# Minibinder variants against a bacterial PadR family regulator

The starting design is a helical minibinder of 91 residues with no reliably predicted placement on its target, a bacterial DNA-binding transcriptional regulator of the PadR family. All structures and binding changes described here are computed, and none has been checked by measurement.

Target sequence: MDGLGRFAEPSVLILTSLAGGPKHGYALIKDIEGLAGTVVGPGTLYAALSRLQKSRLIEALPEEERRRPYQITPTGVQALRTYLEQARQVSTVGLKRLTAFA

Starting binder: SVSLKNQKELLALTDELESLLKEFVVKHNASQTDVNMLKESVSLMRKFAGDAEKFRNILSSIEQVVDEYPDSEIKKKIISVLDKLDKIAKQ

Modelled complex:
Amino acid sequence: MDGLGRFAEPSVLILTSLAGGPKHGYALIKDIEGLAGTVVGPGTLYAALSRLQKSRLIEALPEEERRRPYQITPTGVQALRTYLEQARQVSTVGLKRLTAFA
Amino acid sequence: SVSLKNQKELLALTDELESLLKEFVVKHNASQTDVNMLKESVSLMRKFAGDAEKFRNILSSIEQVVDEYPDSEIKKKIISVLDKLDKIAKQ
């Protein structure tokens, strides 16, 4: 661990992946690995999916061959947009301040 | 939830599945990412043997990994054991 903890919260990564279209669990894991270089294990994934569903940021679609796709909701889109905008603002300020360290 | 009798049966079949998955990863030269996912999934199956919903979610994850690989006799055996596990977990 690099002392700063995990780069991004699994819930944020899941919402980002689902903004690209509905996906079931394994497809989410693979897409997140490609997006962030982070491997989210099955246990972490399903715990985060449960929280997101309870908060109505995602919804489960009908199961197909024992695979349950998930979809981001309009509320989830708004939550993700707000988070990403704040993260962008913090990142911009942080990088600007780091220029003092050459 | 899952009865104690069914939990014992699920755990025995999980042991069989683990053995088959070890053969599968060698036969198919599975990526290290997939090997690690399958190992974690087996561990979670044992942890969740008493929770049908969580157990069935993990079975689905294993099937999704295995489905990415070409057909083989070992893949067929794995799918058969996954079907048995799912049927017992639904009860």

Each step mutates the reference, meaning the best design so far, and is judged against it.

## Step 1: Val65→Asp

Binder Val65 lies in helix 3, and without a settled pose its partners are unknown. On a quick pass, Val65→Asp seems to hurt predicted binding and is dropped. The variant has no clear pose either. Aspartate is charged and a poor helix former, and either property could be the cost.

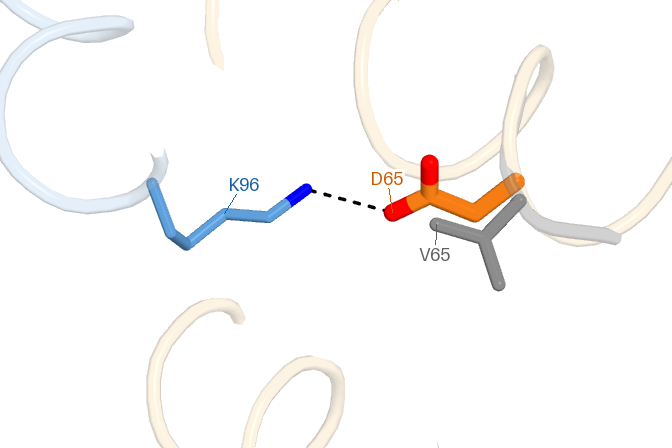
Val65→Asp near target Lys96, with the old binder laid onto the new pose, the old side chain gray, the new one orange and the target blue. Here and below, any dashes link polar atoms that lie close in one sampled model; the description keeps to bonds found in a majority of the models.

## Step 2: Met37→Val + Glu68→Leu

Met37 in binder helix 2 and Glu68 in helix 3 have no assignable contacts. The binder bearing both mutations is predicted to underperform the reference. Its placement stays uncertain, and the loss cannot be pinned on either mutation.

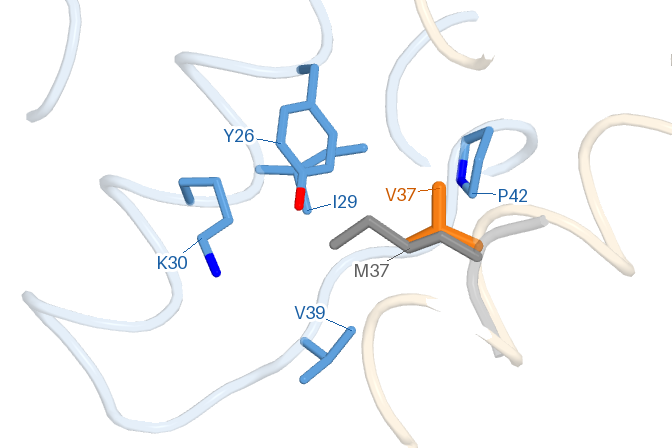
Met37→Val with target Tyr26, Ile29, Lys30, Val39 and Pro42.

## Step 3: Ser41→Asn

Ser41 is a small polar residue of binder helix 2, with unresolved surroundings. Introduce the larger asparagine and what you get is a decline in predicted binding. No dependable pose emerges to explain why, and serine stays.

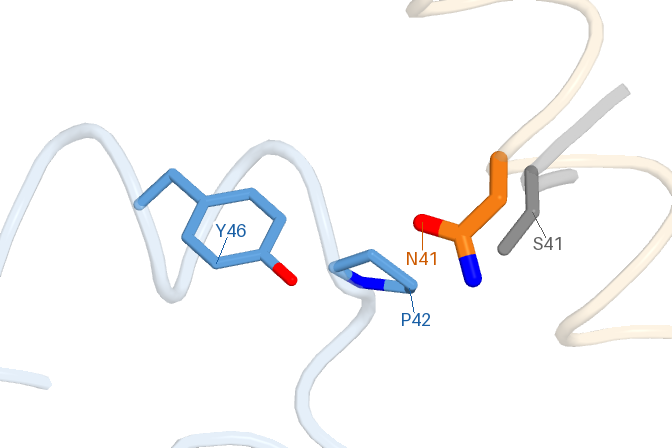
Ser41→Asn with target Pro42 and Tyr46.

## Step 4: Met37→Phe + Asp67→Gln

These mutations put an aromatic ring on binder helix 2 and remove a charge from helix 3, at positions with no established partners. At first look, the pair seems neutral for predicted binding and is not kept.

This variant does have a defined pose. Phe37 rests against target Tyr26, Ile29 and Pro42, while Gln67 grazes target Arg67. The ring plausibly suits that nonpolar patch, but the contacts do not explain the lack of a net gain.

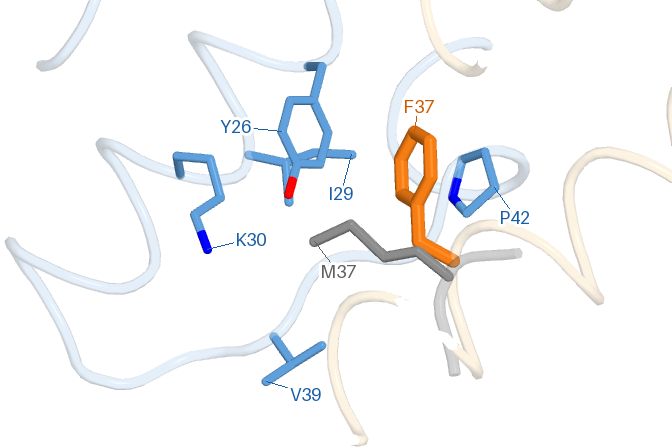
Met37→Phe with target Tyr26, Ile29, Lys30, Val39 and Pro42.

## Step 5: Ser19→Lys

Ser19 belongs to binder helix 1 and has no known target contact. The binder bearing lysine here performs like the reference in the prediction, so the reference stands. The pose remains undefined, and the position may simply lie away from the target.

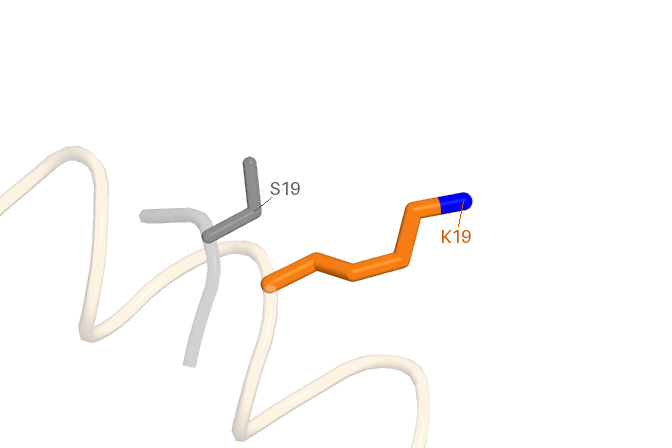
Ser19→Lys, with no target residue close enough to draw.

## Step 6: Glu40→Leu

What Glu40 of binder helix 2 touches is unclear in the reference. Introducing leucine brings a decline in computed binding. The variant cannot be placed reliably, so a role for the lost carboxylate is only a guess.

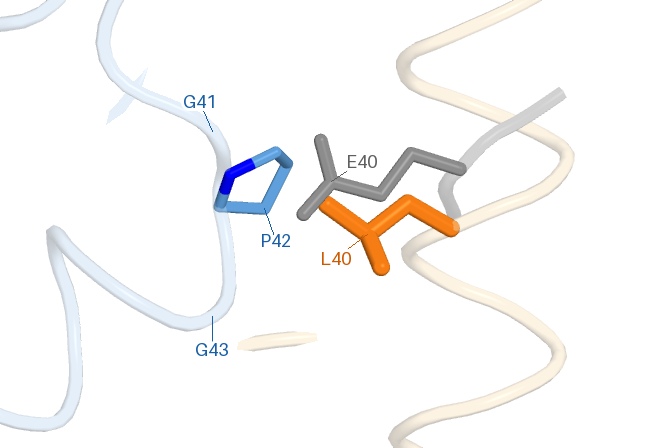
Glu40→Leu with target Gly41, Pro42 and Gly43.

## Step 7: Asp34→Leu

Asp34 is another acidic residue of binder helix 2 with undetermined partners. A quick pass on Asp34→Leu suggests that it hurts modelled binding. The position may prefer a polar group, though there is no trustworthy pose to show this.

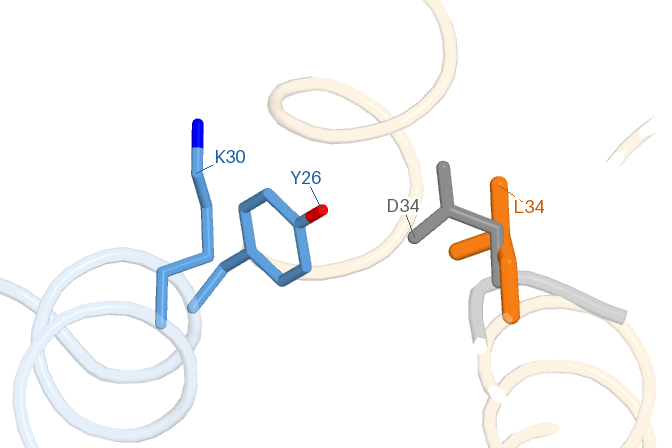
Asp34→Leu with target Tyr26 and Lys30.

## Step 8: Leu44→Gly

This mutation removes the side chain of Leu44 in binder helix 2, whose contacts are also unassigned. The resulting binder is predicted to underperform the reference and remains poorly placed. Glycine offers little packing surface and tends to loosen helices, and either could matter.

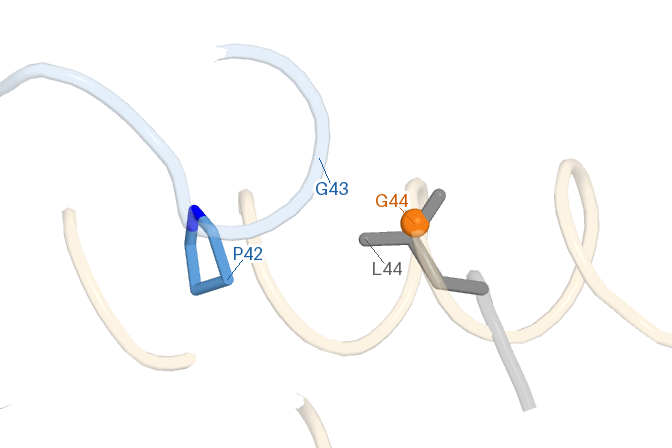
Leu44→Gly with target Pro42 and Gly43.

## Step 9: Glu63→Lys

Binder Glu63 sits in helix 3, with no identifiable partner. Reverse its charge with lysine and what you get is weaker predicted binding. The pose is still uncertain, so repulsion from basic target residues is only a possible cause.

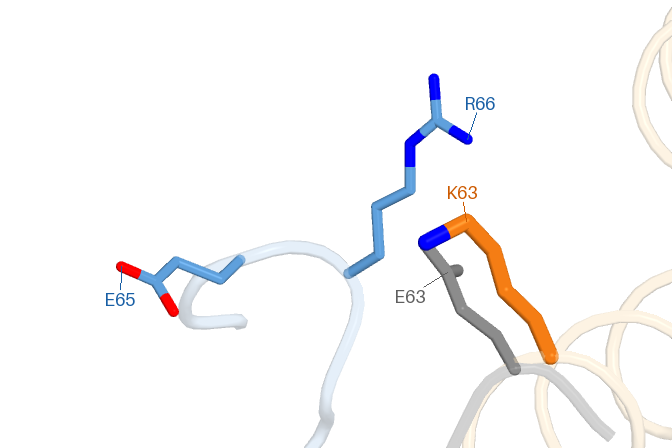
Binder Glu63→Lys with target Glu65 and Arg66.

## Step 10: Gln64→Arg + Asp67→Glu

Both mutations lengthen side chains on binder helix 3 whose contacts are unknown, and the first adds a positive charge. On a first reading, the pair seems to hurt predicted binding. There is no firm pose, and the two effects cannot be separated.

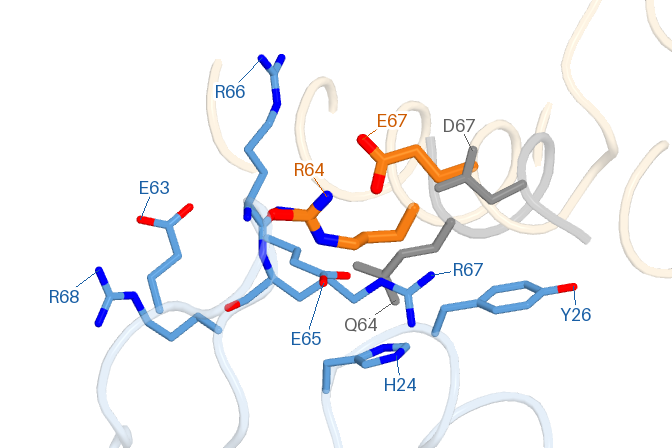
Gln64→Arg + Asp67→Glu with target residues including His24, Tyr26, Arg66 and Arg67.

## Step 11: Glu68→Phe

An aromatic ring replaces Glu68 of binder helix 3, which has no defined partner. The binder bearing Phe68 falls short of the reference in the calculation and has no clear placement. Together with step 2, this suggests that a hydrophobic residue is unhelpful here.

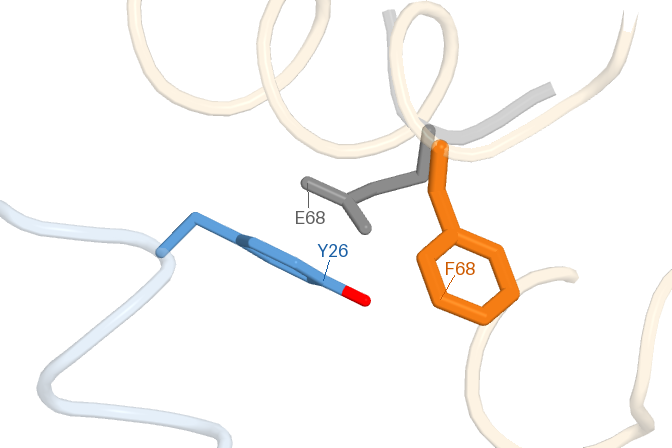
Glu68→Phe with target Tyr26.

## Step 12: Glu63→Asp

The reference is still the starting design, so the contacts of binder Glu63 remain unknown. Introduce aspartate, one methylene shorter, and what you get is an improvement in predicted binding. This variant becomes the reference.

The binder now has a defined pose, in which Asp63 forms salt bridges with Arg66 and Arg67 on a target loop. The shorter side chain probably presents its charge with less freedom of movement. These arginines would also account for the poor result with lysine.

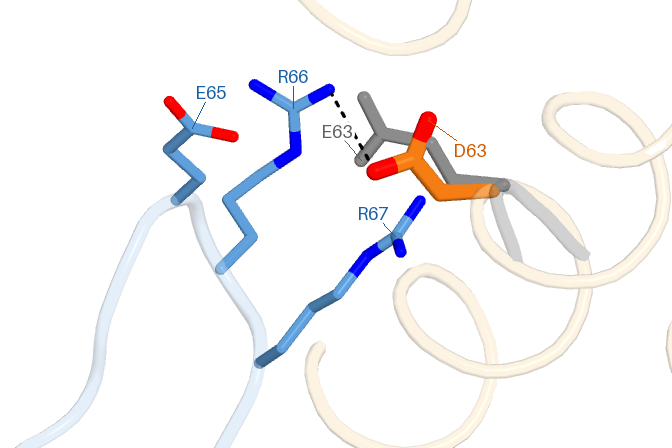
Binder Glu63→Asp with target Glu65, Arg66 and Arg67.

## Step 13: Glu40→Met + Gln64→Lys

Binder Glu40 lies against target Gly41 and Pro42 and hydrogen-bonds to the Gly43 backbone. Binder Gln64 contacts target His24, Tyr26 and Arg67, with hydrogen bonds to His24 and the Tyr26 backbone. On a quick pass, the pair seems to hurt predicted binding severely and is dropped.

The defined pose disappears. Methionine cannot match a carboxylate as a hydrogen-bond acceptor, and the charged lysine side chain only donates. Two anchors are probably lost at once, though the share of each is unknown.

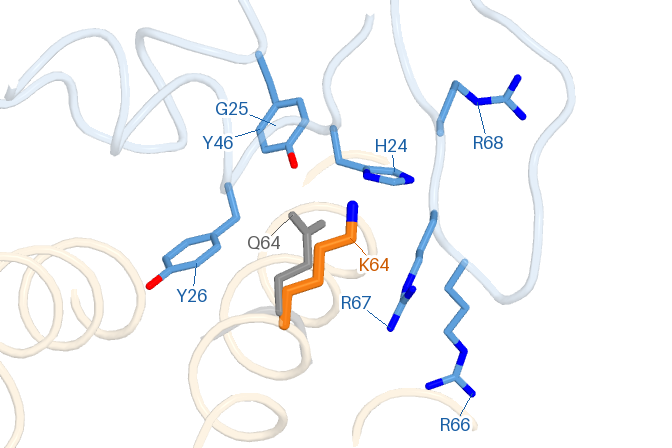
Gln64→Lys with target residues including His24, Gly25, Tyr26 and Arg67.

## Step 14: Ile58→Tyr

Ile58 in binder helix 3 only brushes target Pro42 and Tyr46. The binder bearing Tyr58 is predicted to outperform the reference by a wide margin, and the mutation is carried forward with Asp63.

Tyr58 lies against Pro42, Gly43 and Tyr46 at the start of a target helix, while binder Leu44 loses its contact with Pro42. The long, flat ring probably covers surface that isoleucine could hardly reach, helped by the absence of a side chain on target Gly43.

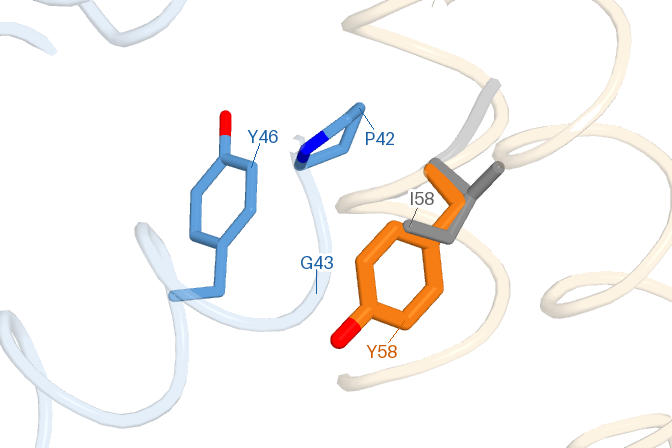
Ile58→Tyr with target Pro42, Gly43 and Tyr46.

## Step 15: Glu40→Lys

Binder Glu40 still contacts target Gly41 and Pro42 and hydrogen-bonds to the Gly43 backbone. Introducing lysine gives a steep decline in predicted binding, so glutamate stays.

Lys40 keeps only the Pro42 contact. Binder Leu44 touches Pro42 again, and binder Asp86 comes close to the like-charged target Glu63. The first turn of a helix exposes backbone NH groups and carries a partial positive charge. That likely explains why glutamate suits this site better than lysine, leucine or methionine.

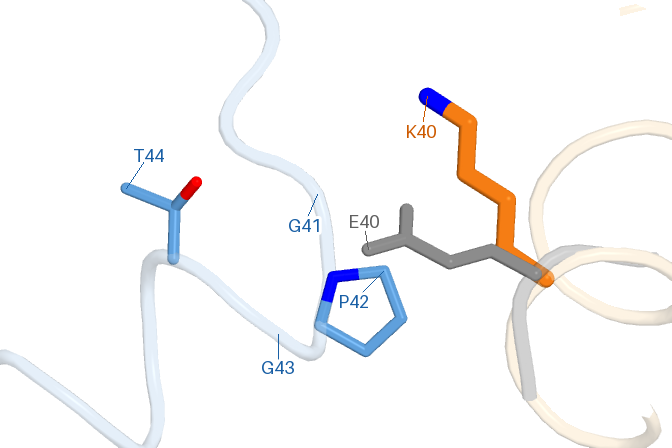
Glu40→Lys with target Gly41, Pro42, Gly43 and Thr44.

## Step 16: Thr33→Phe + Ser61→Met

Thr33 in binder helix 2 just reaches target Lys30, Glu33 and Val39, and Ser61 in helix 3 skims target Pro42 and Tyr46. At first look, the pair seems to help predicted binding, and it joins the reference.

Phe33 packs against target Ile29, Lys30, Glu33 and Val39. Met61 settles among target Gly25, Tyr26, Ile29, Pro42 and Tyr46. Binder Leu44 regains target Pro42, while binder Met37 loses target Tyr26. The larger nonpolar side chains probably fill space left open before, but neither is tested alone.

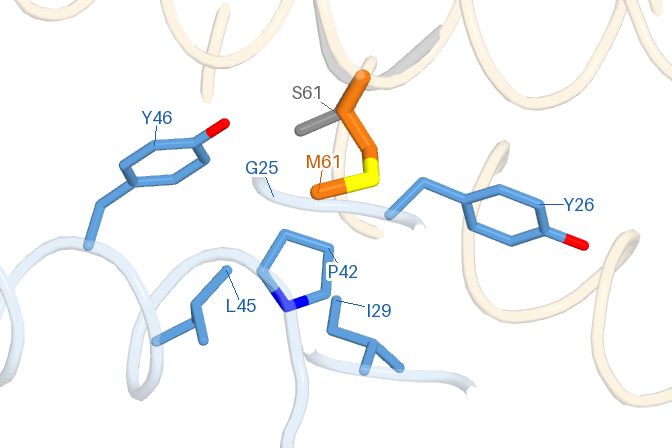
Ser61→Met with target Gly25, Tyr26, Ile29, Pro42, Leu45 and Tyr46.

## Thr33→Phe + Ile58→Tyr + Ser61→Met + Glu63→Asp

The best design of the series carries these four mutations. Its predicted binding is far better than that of the start, and its interface is modelled with confidence.

Final binder: SVSLKNQKELLALTDELESLLKEFVVKHNASQFDVNMLKESVSLMRKFAGDAEKFRNYLSMIDQVVDEYPDSEIKKKIISVLDKLDKIAKQ

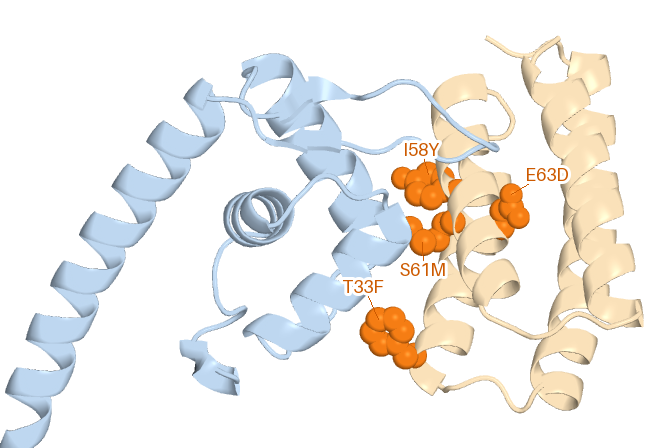
The whole final complex, with the target pale blue, the binder pale orange and the side chains that differ from the start as orange spheres.

## What this target wants from a binder

The predictions favor large nonpolar or aromatic side chains on binder helices 2 and 3, covering target Tyr26, Ile29, Val39, Pro42 and Tyr46. Tyr58 has the clearest individual support, while Phe33 and Met61 are supported as a pair. Binder Met37, Leu44 and Val65 complete the patch.

Around it, they favor well-placed polar groups. Binder Glu40 bonds to the backbone of target Gly43, Gln64 to target His24 and the Tyr26 backbone, and Asp34 to target Tyr26. The target's Arg66 and Arg67 are met by acids: binder Asp63, which does better than glutamate, and Asp83 pair with Arg66 in the final model, and Asp67 pairs with Arg67. Binder Arg56 adds a salt bridge to target Glu63.

The predictions disfavor lysine at binder positions 40 and 63, hydrophobic replacements for the acids at 34, 40 and 68, asparagine at 41, glycine at 44 and aspartate at 65. A positive charge at 64 also looks unfavorable, although it is only tested alongside other mutations.